# Shaping a nanobody against a DUF6894 protein

The target is a DUF6894 domain-containing protein from Paracoccaceae, and the sequence shown may be just one domain of it.

Target sequence: MSARYYFHLVDSDNFIRDDFGALAIDLADAHRAAAEIIEEFKMEQAHRYNQWHDWKLVVTDDTEQFALILPLAD

The binder is a 125-residue nanobody, numbered sequentially along its chain.

Starting binder: QVQLVESGGGSVQAGGSLRLSCAASGTTSSVKTYGWFRQAPGKEREGVAALSLVKGVTYYADSVKGRFTVSLDNAKNTVYLQMNSLKPEDTALYYCAATTGASFLSAPPEFMDYWGQGTQVTVSA

The predicted pose of the binder on its target:
């Protein structure tokens, strides 16, 4: 059964909110989606920001509970 | 450079409909995502709808899903937001935005490169 997850980018000073979310089949699918989002950000957006290495991707479910917290830097 | 000009805002009673237009000009062939955002007084700007040209999909906030539709007329370089079944809580200044960068998210406002001036939508009870 799928659920909607929200993929936010955060650091100590900034919160980039995902207002739309995406459907994922389960938590493992949400984790795979999160990894793809991080790789896409590194390729397309990271050059615009000096301090993105300190950012995390925070994945929440539709009850606003944290499902995953993934650092952008390896 | 891309210029965006919104139009079509106005006042309407709850249950009514409006269609917003966003005319895009300049280097529009480089745009990868168009988005509609709104901001009510005293609130943070929030995403309403987005159209990814790269992925060929549309995205909607839960609060507008089923009521609003985003579309693009390529011949006119104009993005539309059809708003049906309007509610007083839809009252806000509506902005069109665009980015030339691909986004991991459909359209967070922080990643938008170009913004319109906004058009006011007021929905009375």
């Amino acid at each position: 059964m799928s659920a909607r997850y929200y993929f936010h980018l955060v650091d100590s000073d900034n919160f980039i909110r995902d207002d739309f979310g995406a459907l994922a089949i389960d938590l493992a699918d949400a984790h795979r989606a999160a990894a793809e989002i991080i790789e896409e950000f590194k390729m397309e957006q990271a050059h615009r920001y000096n301090q993105w290495h300190d950012w995390k991707l925070v994945v929440t479910d539709d009850t606003e509970q944290f499902a995953l917290i993934l650092p952008l830097a390896d | 450079q891309v210029q965006l000009v919104e139009s079509g805002g106005g006042s309407v009673q709850a249950g009514g409909s409006l269609r917003l237009s966003c005319a895009a000009s300049g280097t529009t062939s480089s745009v990868k995502t168009y988005g509609w955002f709104r901001q009510a007084p005293g609130k943070e700007r929030e995403g309403v709808a987005a159209l990814s040209l790269v992925k060929g999909v549309t995205y909607y906030a839960d609060s507008v899903k089923g009521r609003f539709t985003v579309s693009l007329d390529n011949a006119k370089n104009t993005v539309y937001l059809q708003m049906n079944s309007l509610k007083p809580e839809d009252t806000a200044l509506y902005y069109c935005a665009a980015t030339t960068g691909a986004s991991f998210l459909s359209a967070p406002p922080e990643f938008m490169d170009y913004w319109g001036q906004g058009t006011q939508v007021t929905v009375s009870a």

The target's site spans helical residues (Ile37, Glu40, Phe41, Glu44, Gln45, Trp52), strand residues (Arg4, Tyr6, Phe7, Leu9, Ile16, Leu57) and a loop from Arg17 to Gly21.

All structures here, and all gains, losses and neutral effects, are computed rather than measured. Each candidate makes one change to the template, the best design so far, and is compared with it.

## A107L

Problem: Summarise the predicted binding consequence of A107L, in the binder's CDR3.

Solution: Reduced binding. Neither the starting design nor this candidate settles into a reliable pose, so contacts cannot explain the loss. The template keeps Ala107.

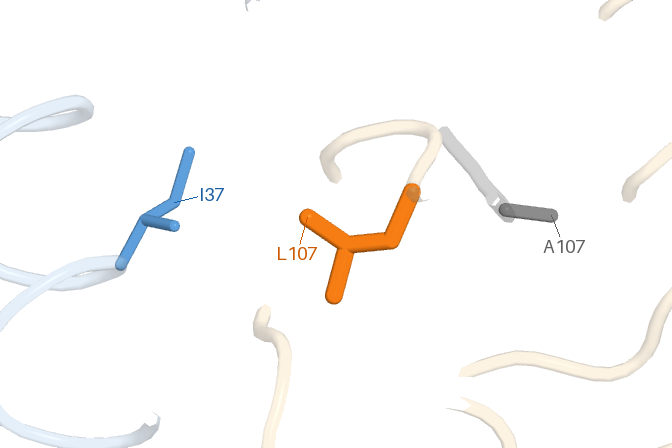
A107L near target Ile37, with the old binder laid onto the new pose; in close-ups the old side chain is gray, the new one orange and target residues blue. In every panel, a dashed line is a polar contact in that particular model; the text goes by what most predictions agree on, which may be fewer bonds.

## A102S

Problem: If A102S went into CDR3, would the modelled complex be more or less stable?

Solution: More stable. The binder now takes a defined pose, with Ser102 grazing target Glu40, Glu44 and Gln45. A small hydroxyl side chain plausibly suits this polar helix face, though such light contact explains little. This candidate becomes the template.

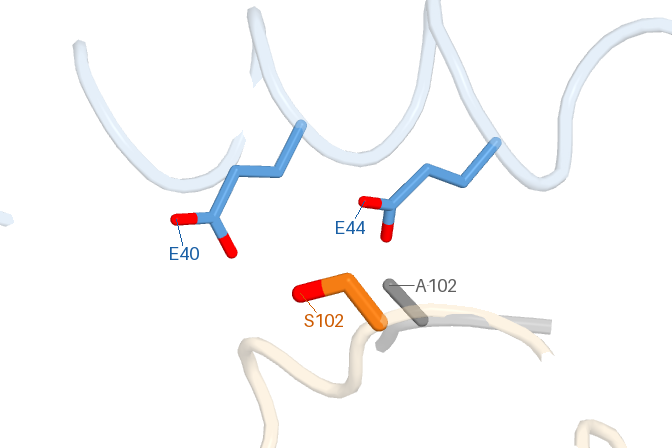
A102S beside target Glu40 and Glu44.

## Y59F

Problem: Is predicted binding gained or reduced with Y59F, in CDR2?

Solution: Greatly reduced. Tyr59 rests against target Phe20, whereas with phenylalanine the binder has no dependable pose. The missing hydroxyl apparently matters, although the contacts do not show why. Tyr59 stays.

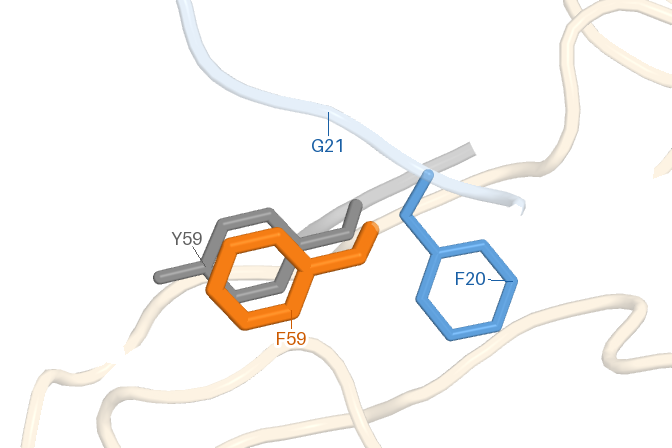
Y59F with target Phe20 and Gly21.

## P108L

Problem: How would you describe the predicted impact of P108L, in CDR3, on binding?

Solution: Strongly positive, most likely. Pro108 lies against target Ile16, while Leu108 reaches Asp18 and Phe20. Binder Ser103 also gains packing on target Glu40, and binder Phe104 on target Phe7 and Asp18. Binder Phe111 leaves target Gln45 and Tyr49, and binder Asp62 loses its hydrogen bond to target Tyr6.

A longer hydrophobic side chain and a freer backbone may together let the loop seat better. The template takes Leu108.

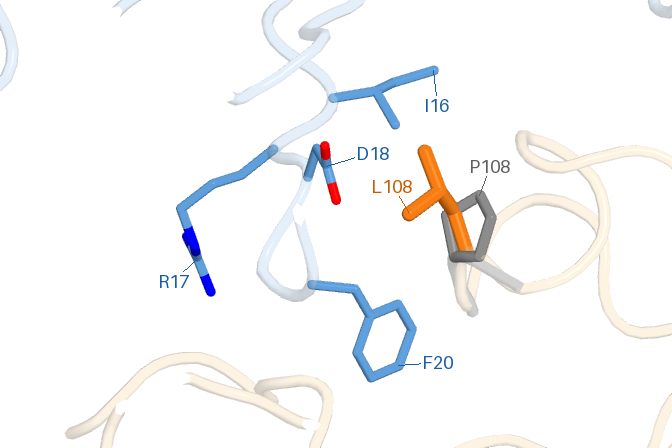
P108L among target Ile16, Arg17, Asp18 and Phe20.

## F111Y

Problem: Can I order F111Y, in CDR3, without expecting to lose binding?

Solution: No, predicted binding drops sharply. Phe111 nestles among target Leu9, Phe41 and Trp52; tyrosine keeps only Leu9 and Phe41. Binder Ala107 and Leu108 also leave target Phe20, with Leu108 shifting to Ile16. This hydrophobic patch probably accommodates a hydroxyl poorly. Phe111 stays.

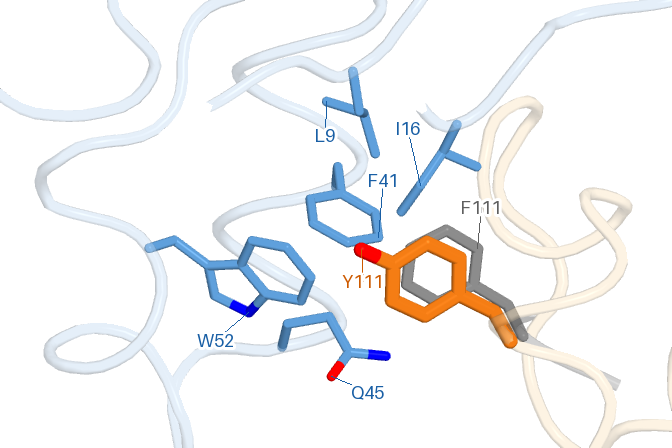
F111Y with target Leu9, Ile16, Phe41 and Trp52.

## E110P

Problem: Is E110P, in CDR3, predicted to strengthen or weaken binding?

Solution: Neither; predicted binding stays about the same. Proline leans on target Ile16 just as glutamate does, suggesting that this contact needs no charge. Other contacts shuffle without net effect, including the loss of binder Ser106's hydrogen bond to target Glu44. The template keeps Glu110.

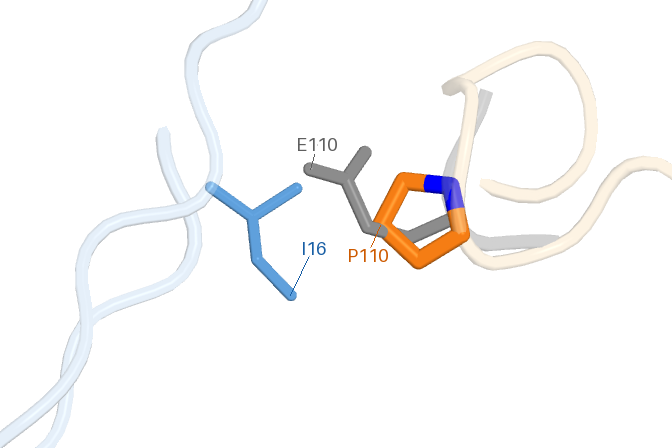
E110P next to target Ile16.

## S103T

Problem: Summarise the predicted binding consequence of S103T, in CDR3.

Solution: Essentially unaltered binding. Ser103 sits against target Glu40 and hydrogen-bonds to Glu44 through both backbone and side chain. Threonine lies against both glutamates without those bonds. New packing of binder Leu105 on target Leu57, and of binder Leu108 on target Ile16, may compensate. Ser103 stays.

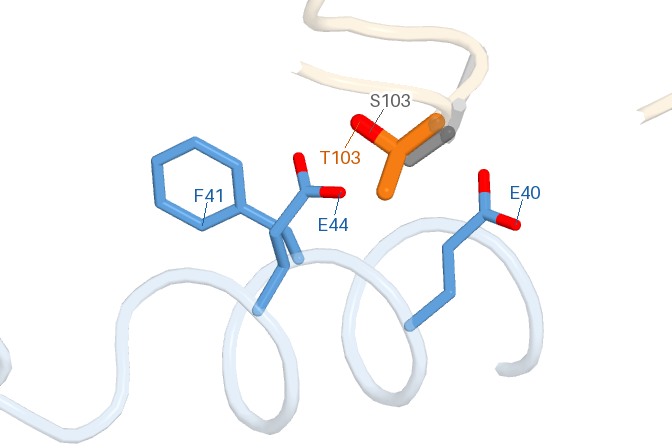
S103T with target Glu40, Phe41 and Glu44.

## P109A

Problem: If P109A went into CDR3, would the modelled complex be more or less stable?

Solution: More stable. Neither residue makes lasting contact with the target, and binder Ala107 actually loses its packing on target Phe20, so contacts do not explain the gain. Removing proline's ring might relax the loop. Ala109 joins the template.

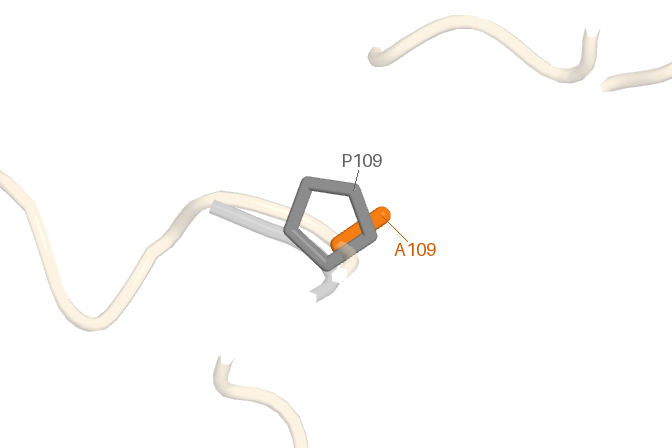
P109A, with no target residue near enough to draw.

## F104Y

Problem: Is predicted binding gained or reduced with F104Y, in CDR3?

Solution: Neither; it is about unchanged. Phe104 fits against target Phe7, Asp18, Gly21 and Ile37, and its backbone hydrogen-bonds to Glu40. Tyrosine preserves most of this, trading the Gly21 packing for hydrogen bonds to Asp18 and the Gly21 backbone. These polar partners probably just repay the cost of burying a hydroxyl. The template keeps Phe104.

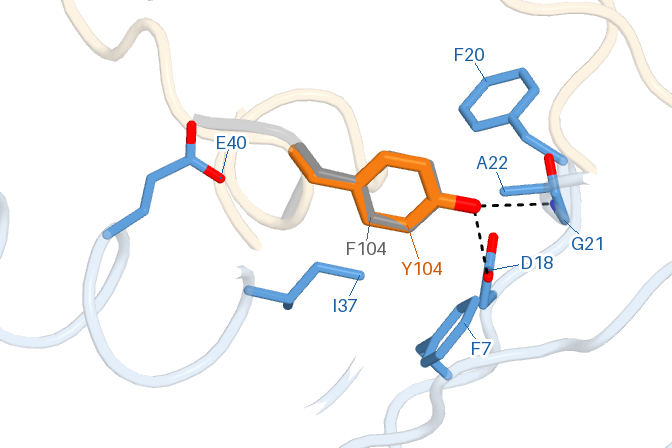
F104Y among target Phe7, Asp18, Gly21, Ile37 and Glu40.

## S106V

Problem: How would you describe the predicted impact of S106V, in CDR3, on binding?

Solution: Strongly negative, most likely. Serine brushes target Glu44, and valine brushes Glu44 and Gln45. The larger effects lie elsewhere: backbone hydrogen bonds from binder Arg45 to target Arg17 and from binder Phe104 to target Glu40 disappear, and binder Phe111 leaves target Ile16.

A branched, nonpolar residue beside this polar surface may displace the loop, which a new salt bridge from binder Asp113 to target Arg48 does not offset. Ser106 stays.

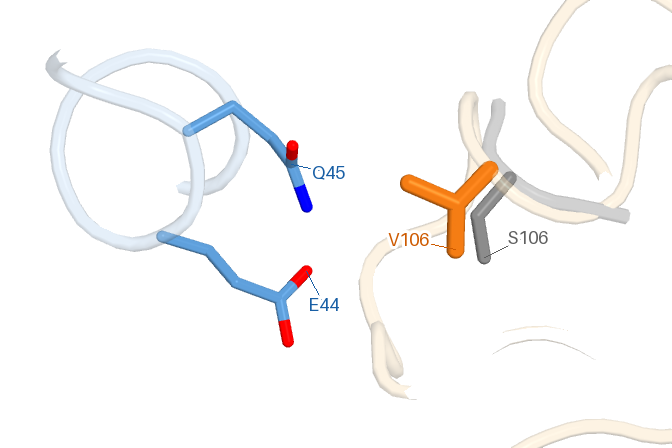
S106V beside target Glu44 and Gln45.

## E110R

Problem: Can I order E110R, in CDR3, without expecting to lose binding?

Solution: Yes, predicted binding holds steady. Arginine rests on target Ile16 as glutamate does, so even reversing the charge seems to matter little. The template keeps Glu110.

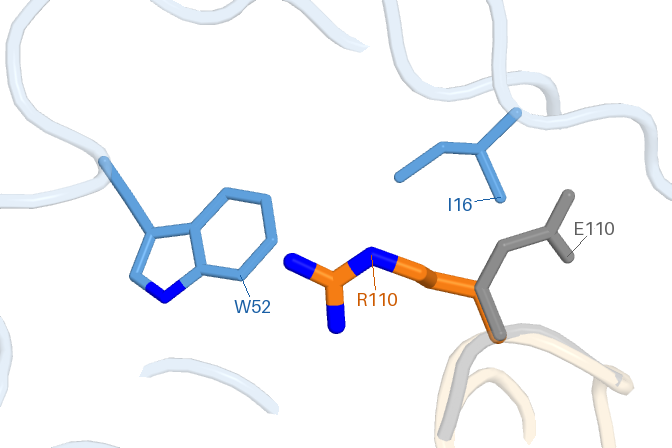
E110R with target Ile16 and Trp52.

## A107L on the current template

Problem: Is A107L, in a CDR3 now carrying Ser102, Leu108 and Ala109, predicted to strengthen or weaken binding?

Solution: Predicted to weaken it. Alanine only skims target Phe20, while leucine presses against it. However, binder Leu108 moves from Phe20 to target Ile16, and binder Phe111 loses Ile16. The added bulk seems to take over a neighbor's contact instead of extending the interface. Ala107 stays.

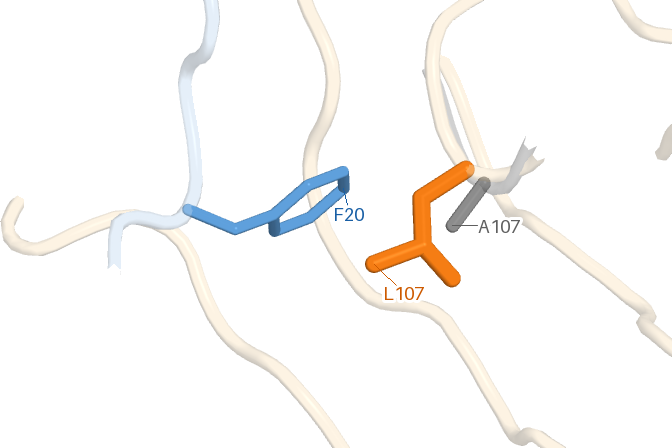
A107L next to target Phe20.

## S103L

Problem: Summarise the predicted binding consequence of S103L, in CDR3.

Solution: Greatly reduced binding. Leucine keeps serine's packing on target Glu40 and Glu44 and adds Phe41, but loses both hydrogen bonds to Glu44. Binder Phe104 also loses its backbone bond to target Glu40. Threonine gives up the Glu44 bonds harmlessly, so the likelier problem is a large nonpolar group wedged between the glutamates. Ser103 stays.

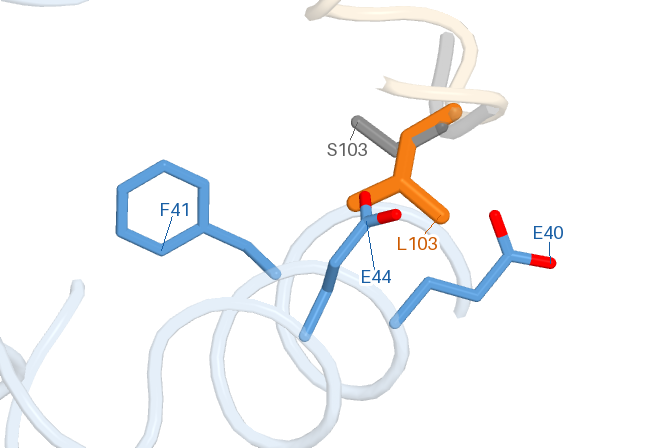
S103L among target Glu40, Phe41 and Glu44.

## F104W

Problem: If F104W went into CDR3, would the modelled complex be more or less stable?

Solution: Much less stable. Tryptophan retains all of phenylalanine's contacts and adds target Phe20, so the contacts alone do not explain the drop. Since tyrosine is tolerated, the wider double ring may be too large for this pocket. Phe104 stays.

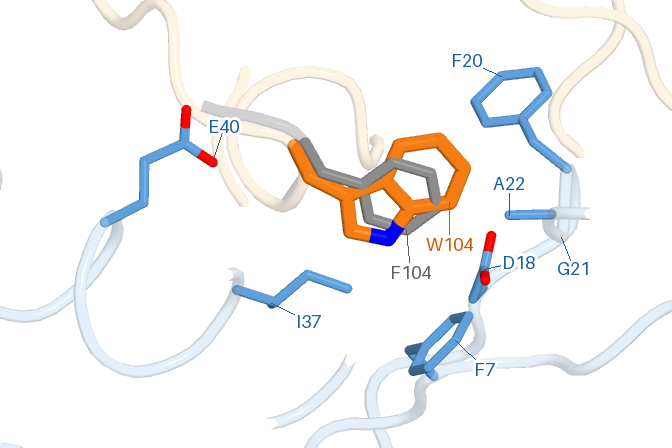
F104W among target Phe7, Asp18, Phe20, Gly21 and Ile37.

## E110D

Problem: Is predicted binding gained or reduced with E110D, in CDR3?

Solution: Neither; it barely moves. The shorter aspartate still touches target Ile16. Together with proline and arginine, this suggests that the position is indifferent to side-chain length and charge. The template keeps Glu110.

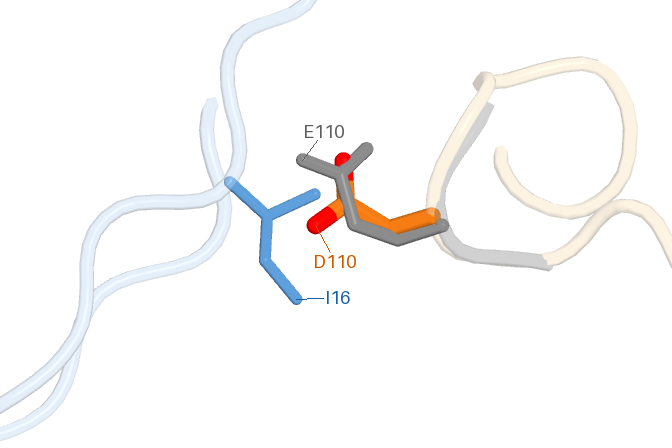
E110D beside target Ile16.

## L105P

Problem: How would you describe the predicted impact of L105P, in CDR3, on binding?

Solution: Negative, most likely. Leu105 covers target Leu9, Ile37 and Phe41, while proline no longer reaches Leu9. Binder Phe104 also loses target Phe7 and Gly21. Proline probably fills the hydrophobic space less well and may distort the backbone that positions its neighbor. Leu105 stays.

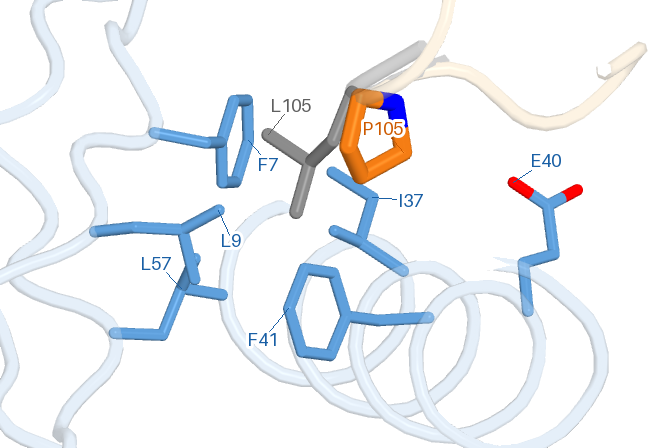
L105P with target Phe7, Leu9, Ile37 and Phe41.

## F104G

Problem: Can I order F104G, in CDR3, without expecting to lose binding?

Solution: No, predicted binding falls steeply. Glycine gives up the packing on target Phe7, Asp18, Gly21 and Ile37 and the backbone bond to Glu40, which it now only grazes. The pocket is presumably left empty, a loss that minor new contacts elsewhere cannot repair. Phe104 stays.

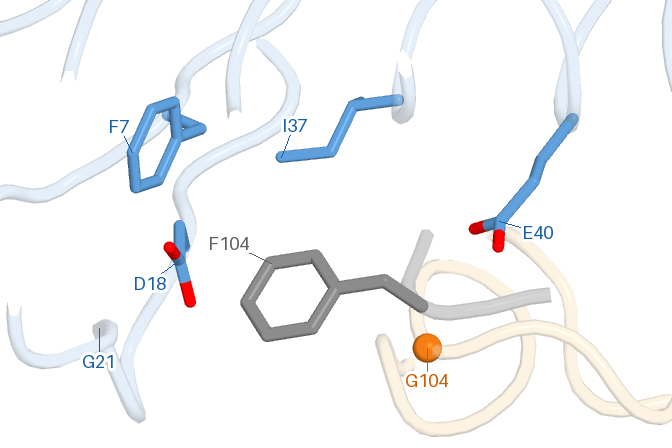
F104G with target Phe7, Asp18, Gly21, Ile37 and Glu40.

## The resulting design

The best design carries A102S, P108L and P109A. It is predicted to bind far better than the starting nanobody, and its interface is modelled with confidence.

Final binder: QVQLVESGGGSVQAGGSLRLSCAASGTTSSVKTYGWFRQAPGKEREGVAALSLVKGVTYYADSVKGRFTVSLDNAKNTVYLQMNSLKPEDTALYYCAATTGSSFLSALAEFMDYWGQGTQVTVSA

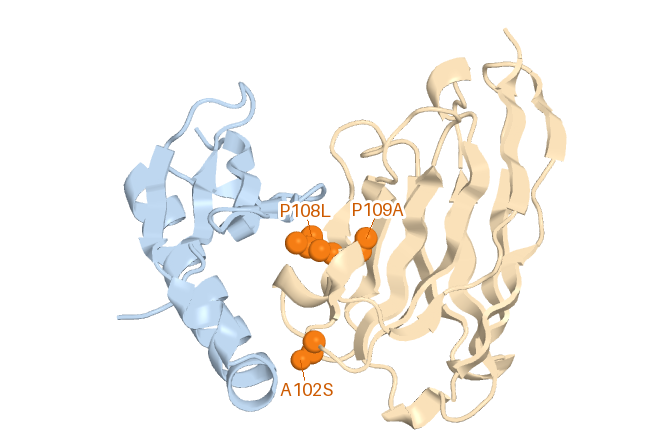
The whole final complex, with the target pale blue, the binder pale orange and the side chains that differ from the start as orange spheres.

## What this target wants

The predictions favor a CDR3 that fills the hydrophobic surface between the target's helix and strands. Binder position 104 needs a single aromatic ring, phenylalanine or tyrosine, against target Phe7 and Ile37. Leucine suits position 105, over target Leu9, Ile37 and Phe41, and phenylalanine suits position 111, against target Leu9, Ile16, Phe41 and Trp52. Target Phe20 is best served by binder Leu108 and Tyr59.

Near target Glu40 and Glu44, the predictions favor small polar residues: serine at binder positions 102 and 106, and serine or threonine at 103. Alanine is preferred at 107 and 109, while 110 accepts every replacement tried.

Outside CDR3, the model has salt bridges from binder Lys55 to target Glu40 and from binder Asp62 to target Arg4. Binder Arg45 and Gly47 make backbone hydrogen bonds to target Arg17 and Asp19, respectively. No candidate changes these binder residues, so their importance is untested.

The predictions argue against proline at binder positions 105, 108 and 109, larger nonpolar residues at 103, 106 and 107, and tryptophan or glycine at 104. They also disfavor adding a hydroxyl at 111 or removing the one at 59. Extra contact appears to help only when the side chain fits without displacing its neighbors.